Mutations in a nanobody designed against an Amycolatopsis SH3 domain-containing protein

The target was an SH3 domain-containing protein from Amycolatopsis, or possibly one domain of it, with the sequence: MRISKTLTAAALTLAAAAATISPALAAPALAPYRVTPWHDARVRQLPTTHSQQVDYVTADNGYDAYCWTHGENIEGNDIWVRQLGDTYKQGYVAAYYLKGGVTGGVGTQCG

The starting binder was a 113-residue nanobody (VHH): DVQLQASGGGSVQAGGSLRLSCVASQNISSFMGMGWYRQVPGSQRERVALIFDDTTKYAGSVEGRFTISRDNAKNSIYLQMNNLKPEDSAVYYCRASDDDSYWGQGTQVTVSS

The two are predicted to dock like this:
Amino acid sequence: MRISKTLTAAALTLAAAAATISPALAAPALAPYRVTPWHDARVRQLPTTHSQQVDYVTADNGYDAYCWTHGENIEGNDIWVRQLGDTYKQGYVAAYYLKGGVTGGVGTQCG
Amino acid sequence: DVQLQASGGGSVQAGGSLRLSCVASQNISSFMGMGWYRQVPGSQRERVALIFDDTTKYAGSVEGRFTISRDNAKNSIYLQMNNLKPEDSAVYYCRASDDDSYWGQGTQVTVSS
Repeated sequence: MRISKTLTAAALTLAAAAATISPALAAPALAPYRVTPWHDARVRQLPTTHSQQVDYVTADNGYDAYCWTHGENIEGNDIWVRQLGDTYKQGYVAAYYLKGGVTGGVGTQCG
Repeated sequence: DVQLQASGGGSVQAGGSLRLSCVASQNISSFMGMGWYRQVPGSQRERVALIFDDTTKYAGSVEGRFTISRDNAKNSIYLQMNNLKPEDSAVYYCRASDDDSYWGQGTQVTVSS
């Protein structure tokens, strides 16, 4: 679980824990970004409001995020971010709902 | 305007059970998600149990003891709290998410040792 300030505080012990973590567990590949929505939003199966909701996000919580892609235009922004939601399912959130600029602060485009 | 009414709090001895109810003023099947939170004075509200469709998620401290459920026909969610501990004492709030967050009034749970 890497939502909330306590998750990032658990990461504050990372100076010692990172030295002991096996590189085979792909530490930097799990979730290179952290995003914070400014508004509650649905996590969708595909980057469109026409796909099924698979989870949701809560304003001001932090979520592990992987990459951004183009999808349905939401309020002038066609960027969607592949990330986890409150029940830890992965899907797409319209970046319009995220703090941190047009991509929600995610620097990597989905492959 | 969405209104949520939480009830079912009370005082019990450790090991006891309580069932919280939260009734919404509109159809709950349209919400993005719902859940129960709790707050001890001086602390932030913490997530206790979340529900979306048939998916549930619990705080580690309550997993195995608490069960969230919903009844769409009654526009309600519930929190069954078993094997209660003094650490579970808090004001409990129900929450619904849609275009905004909606919070119920708190209901006090007090667990004495």

The modelled site on the target comprised strand residues A41, R42, V54, D55, Y56, Y63, Y88 and K89 and loop residues H39, D40, Q53, T58, N61, D86 and T87. All structures were predicted, and every binding outcome was computed from them rather than measured. Numbering is sequential along each chain and follows no antibody scheme. Each trial mutated the best binder so far, termed the template, and was judged against it.

Trial 1. F31N/S97G replaced an aromatic residue in CDR1 and removed a small polar side chain in CDR3. The starting binder could not be placed reliably on the target, so its residues had no assignable contacts. The variant was predicted to bind worse and was discarded. Its placement was also uncertain, and the effects of the two mutations could not be separated.

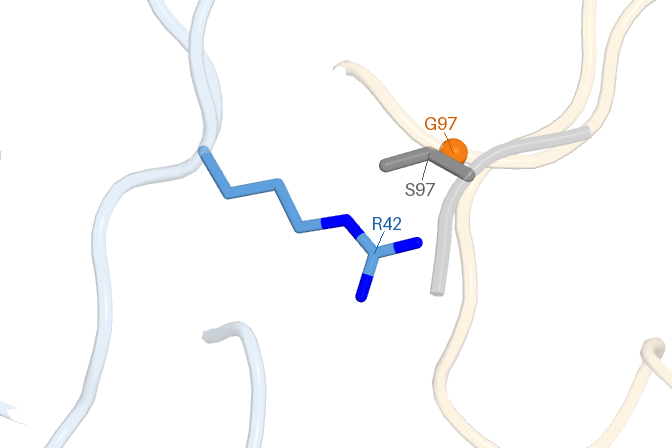
Binder mutation S97G is shown near target R42, with the old binder laid onto the new pose, the old side chain gray, the new one orange and the target residue blue. Only one of the repeated predictions is pictured each time, with dashes for its possible hydrogen bonds; the description keeps to bonds found in a majority of the models.

Trial 2. F52G removed a CDR2 aromatic ring that had no established partner. The change was about neutral for predicted binding, and the template was kept. With neither binder reliably docked, this said little about the value of the ring in a formed interface.

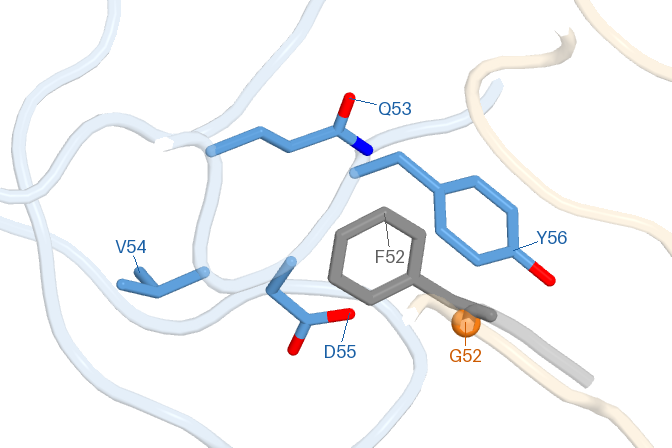
Binder mutation F52G is shown with target Q53, V54, D55 and Y56.

Trial 3. G33T put a β-branched side chain in place of a CDR1 glycine whose contacts were unknown. The mutation reduced predicted affinity and was dropped. No dependable pose emerged to explain this, although threonine permits fewer backbone conformations than glycine.

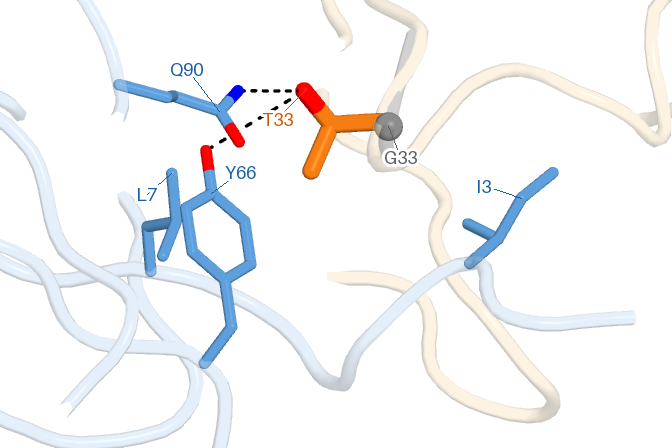
Binder mutation G33T is shown with target I3, L7, Y66 and Q90, the old binder superimposed on the new pose.

Trial 4. F52Y added a hydroxyl to the CDR2 ring, whose partners were undefined. The variant was predicted to bind worse than the template, so F52 stayed. The complex remained too uncertain to suggest a cause.

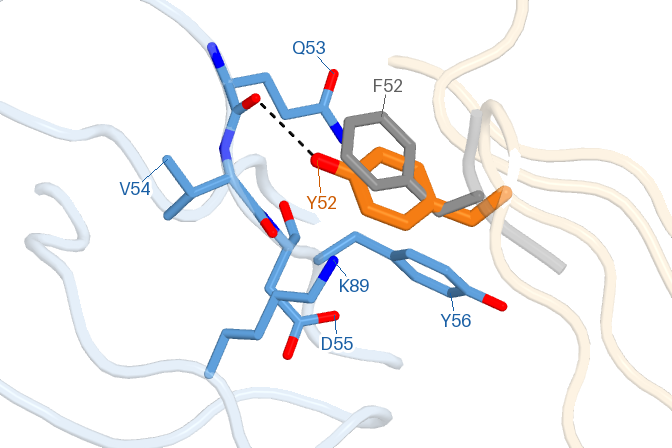
Binder mutation F52Y is shown with target Q53, V54, D55, Y56 and K89.

Trial 5. G33A added only a methyl group to the CDR1 glycine, which had no assigned contacts. The change hurt predicted binding, gave no reliable pose and was set aside. Since alanine and threonine both fared worse, the loop may have needed the flexibility or small size of glycine.

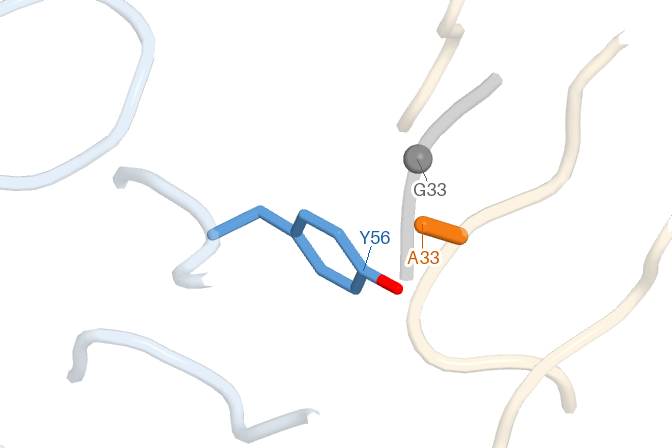
Binder mutation G33A is shown beside target Y56.

Trial 6. M34I exchanged a flexible CDR1 side chain, with no known target partner, for a branched one of similar size. The mutation lowered computed affinity and was not retained. The binding mode stayed unresolved, leaving no contacts to account for the loss.

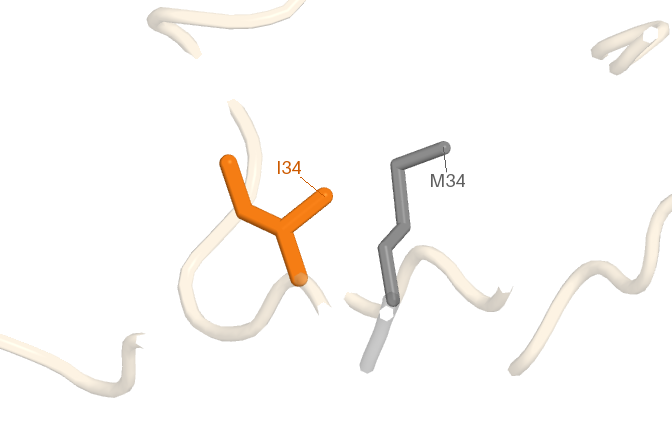
Binder mutation M34I is shown with no target residue near enough to be drawn.

Trial 7. M32E introduced a negative charge at another CDR1 methionine of undetermined contacts. The variant was expected to bind worse, and the template stood. A preference for a nonpolar residue was possible, but there was no trustworthy pose to confirm it.

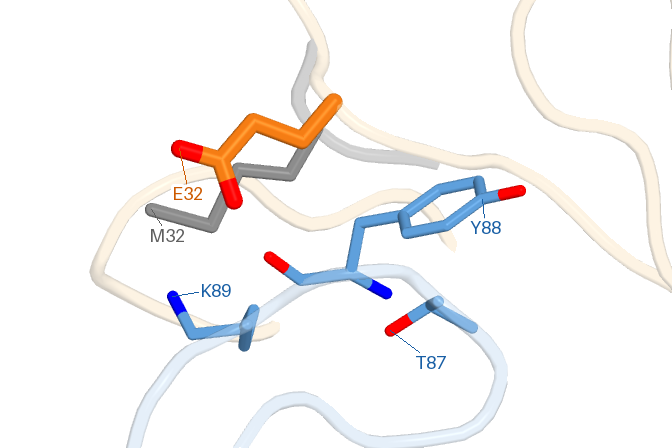
Binder mutation M32E is shown with target T87, Y88 and K89, the old binder overlaid on the new pose.

Trial 8. M32F replaced the same methionine, its partners unknown, with a rigid nonpolar ring. The change weakened predicted binding and was not adopted. Docking was again uncertain, but the result suggested that hydrophobicity alone could not substitute for methionine.

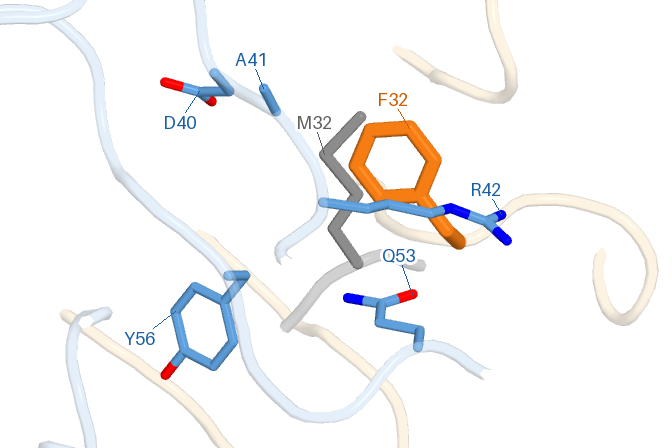
Binder mutation M32F is shown with target D40, A41, R42, Q53 and Y56.

Trial 9. K57H replaced a long, positively charged CDR2 side chain, which had no assignable contacts, with a compact and largely neutral ring. The mutation greatly enhanced predicted affinity, and the variant became the template. The binder now adopted a defined pose in which its H57 rested against target Y88. The imidazole may have suited this aromatic neighbor better than lysine did, and removing a positive charge may have helped near target K89.

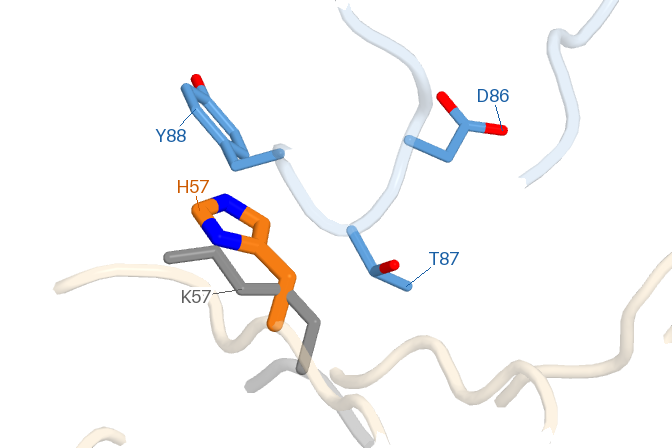
Binder mutation K57H is shown with target D86, T87 and Y88.

Trial 10. S97Y enlarged a CDR3 serine that hydrogen-bonded to target D40 and lay against target Y56. The variant was predicted to bind far worse, and S97 was kept. The binder could no longer be positioned with confidence. Tyrosine was probably too large for the space and unable to put its hydroxyl where that of serine had been.

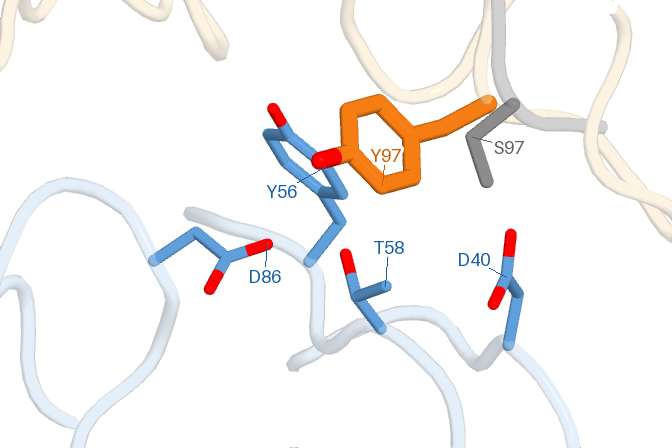
Binder mutation S97Y is shown with target D40, Y56, T58 and D86, the variant laid onto the template's pose.

Trial 11. T55S removed a methyl group from a CDR2 threonine that hydrogen-bonded to target T87 and contacted target K89. The change helped predicted binding and joined K57H in the template. Binder S55 touched both target residues but lacked the hydrogen bond, so the contacts did not explain the gain. A smaller, unbranched side chain may have fitted this surface more easily.

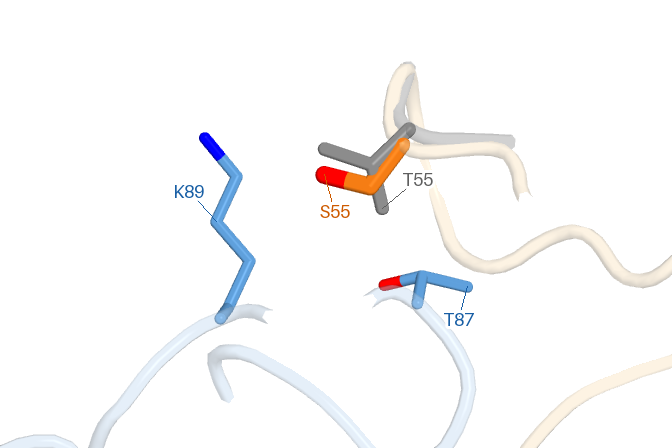
Binder mutation T55S is shown with target T87 and K89.

Trial 12. D53E/S101P lengthened an acidic CDR2 residue that had no persistent target contact and substituted proline for a CDR3 serine that grazed target D40. The pair raised computed affinity, and both mutations were carried forward. Binder E53 still had no stable partner, and binder P101 only brushed target D40. Elsewhere, binder R95 lost its hydrogen bond to target T58, binder S97 its packing against target Y56, and binder D98 its salt bridge with target R42. The contacts therefore offered no reason for the improvement. Proline may have stiffened CDR3 usefully, but neither mutation could be credited alone.

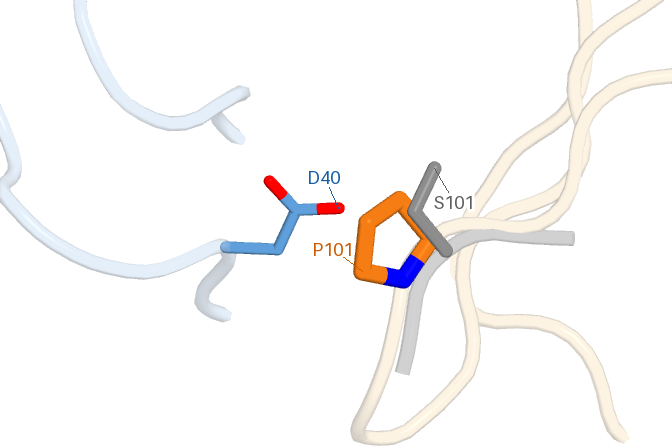
Binder mutation S101P is shown beside target D40.

Trial 13. S97K placed a long cationic side chain at the CDR3 serine that touched and hydrogen-bonded to target D40. The variant was modelled as binding far worse and was discarded. Binder K97 lay against target D40, Y56 and T58, hydrogen-bonded to target T58 and formed a salt bridge with target D86. However, the hydrogen bond to target D40 disappeared, as did the backbone hydrogen bond between binder D99 and target H39. Together with S97Y, this suggested that a large residue here disturbed the seating of CDR3, at a cost that new contacts did not repay.

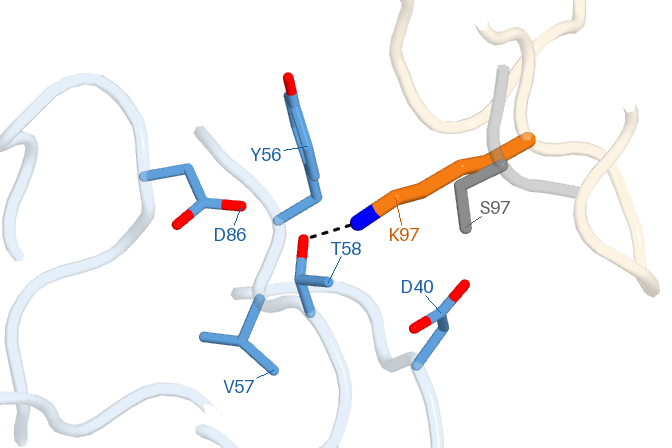
Binder mutation S97K is shown with target D40, Y56, V57, T58 and D86.

Trial 14. E53S shortened and neutralized a CDR2 residue with no lasting target contact. The change was essentially neutral for predicted binding, so the template retained E53. Serine likewise found no steady partner, while target H39 exchanged its backbone hydrogen bond with binder D99 for a hydrogen bond with binder D100. Charge and length at binder position 53 appeared to matter little.

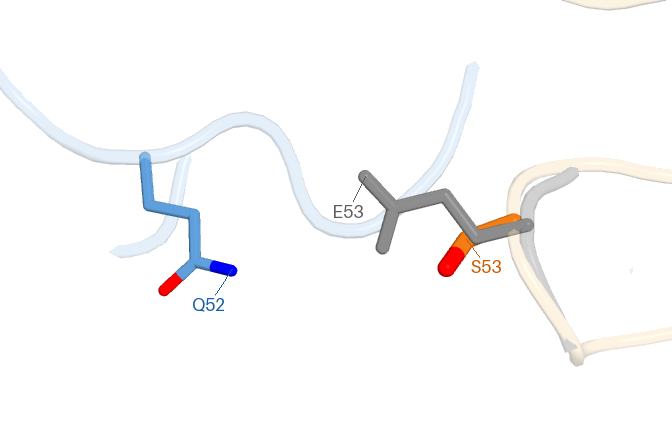
Binder mutation E53S is shown near target Q52.

Trial 15. F52G/H57K removed the CDR2 ring that lay across target Q53, V54, D55 and Y56, and restored lysine in place of the histidine that met target Y88. The pair sharply reduced predicted affinity and was not kept. Binder G52 made only glancing contact with target Y56 and T87, and binder K57 lay along target T87 and Y88. Binder S55 traded packing for a hydrogen bond with target T87, and binder S97 regained contact with target Y56. Loss of the broad phenyl contact and reversal of the favorable K57H were both plausible causes, and their shares could not be resolved.

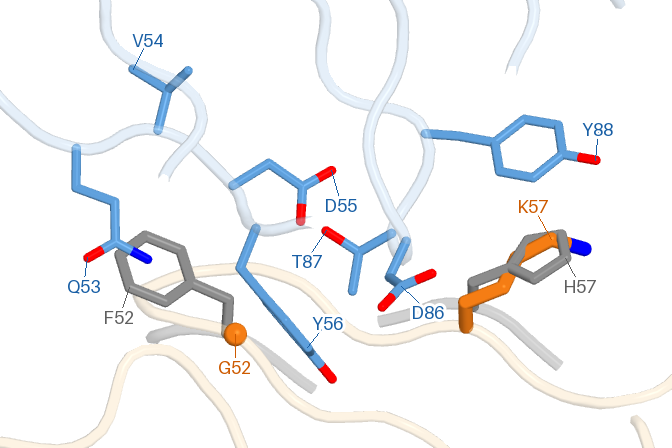
Binder mutations F52G/H57K are shown with target Q53, V54, D55, Y56, D86, T87 and Y88.

Trial 16. F52L substituted an aliphatic side chain for the ring spanning target Q53 to Y56. The variant was predicted to bind far worse, leaving the template unchanged. Binder L52 reached target D55, Y56 and T87 but no longer Q53 or V54, and binder S55 lost its packing against target T87 and K89. The flat ring probably covered this stretch, and supported the neighboring CDR2 contacts, in a way that leucine could not.

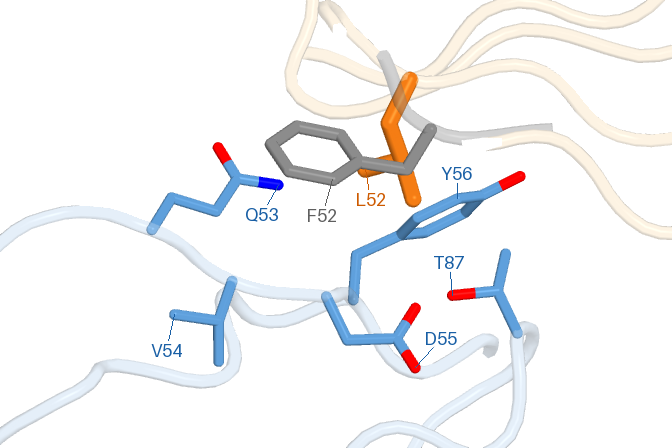
Binder mutation F52L is shown with target Q53, V54, D55, Y56 and T87.

Trial 17. S55I introduced a larger, nonpolar, β-branched residue at the CDR2 serine adjoining target T87 and K89. The change hurt predicted binding severely and was dropped. Binder I55 touched the same residues, so the identity of its partners did not explain the loss. The order of serine, then threonine, then isoleucine suggested that added bulk or nonpolar surface was unwelcome beside these polar target residues.

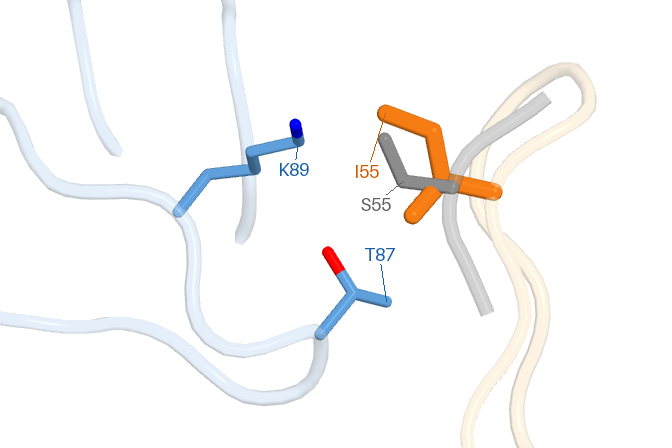
Binder mutation S55I is shown with target T87 and K89.

Trial 18. M32W put an indole in place of the CDR1 methionine that nestled against target D40, A41, R42 and Y56 and made a backbone hydrogen bond to target Q53. The mutation greatly lowered computed affinity, and M32 was retained. Binder W32 preserved all of these interactions, so no missing contact accounted for the result. Given that glutamate and phenylalanine had also fared worse in the starting binder, the position probably suited a slender, flexible, nonpolar chain.

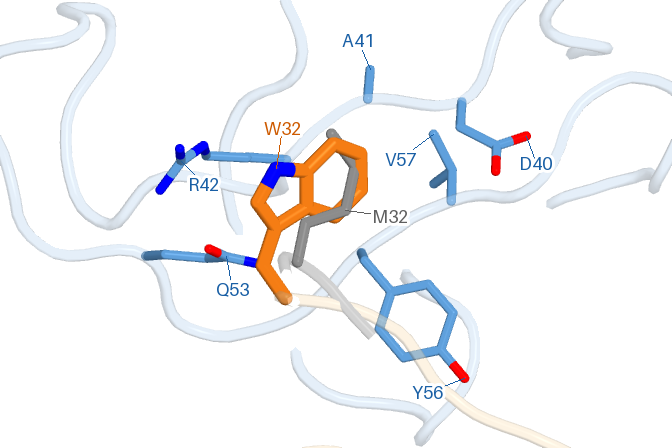
Binder mutation M32W is shown with target D40, A41, R42, Q53, Y56 and V57.

The best design overall was the template established in trial 12, carrying D53E/T55S/K57H/S101P. It was predicted to bind far better than the starting nanobody, and its interface was modelled with confidence.

Its sequence was: DVQLQASGGGSVQAGGSLRLSCVASQNISSFMGMGWYRQVPGSQRERVALIFEDSTHYAGSVEGRFTISRDNAKNSIYLQMNNLKPEDSAVYYCRASDDDPYWGQGTQVTVSS

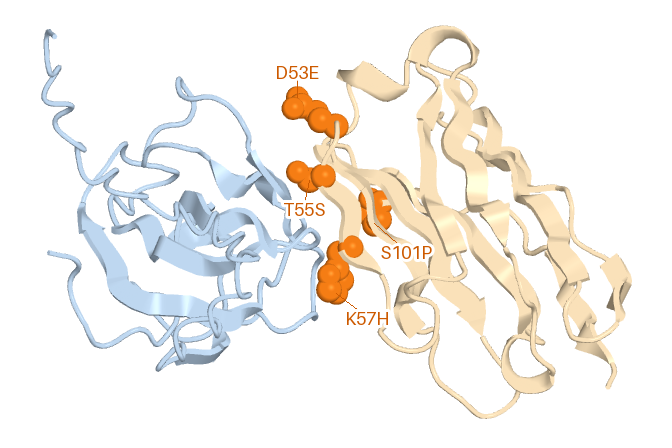
The whole final complex is shown with the target pale blue, the binder pale orange and the side chains that differ from the start as orange spheres.

Overall, the predictions favored a binder that engaged the target with all three CDRs. In CDR1, a flexible methionine at position 32 fitted against target D40, A41, R42 and Y56, while binder M32 and M34 made backbone hydrogen bonds to target Q53 and Y56, respectively. In CDR2, the preferred residues were phenylalanine at 52 across target Q53 to Y56, a small serine at 55 beside target T87 and K89, and histidine at 57 against target Y88. In CDR3, position 97 favored a serine able to hydrogen-bond to target D40, accompanied by a backbone hydrogen bond from binder D99 to target H39. Binder R95 and framework R47 formed salt bridges with target D40 and D86, respectively, and binder L50 also contacted target D86, although none of these three binder residues was varied.

The predictions disfavored large side chains at binder positions 55 and 97, aromatic or acidic residues at 32, and leucine at 52. Less certain evidence, from binders without a reliable pose, also argued against tyrosine at 52, isoleucine at 34 and replacing glycine at 33, whereas position 53 appeared tolerant in the docked binder. Side-chain size and shape seemed a better guide to predicted affinity than the addition of hydrogen bonds or salt bridges.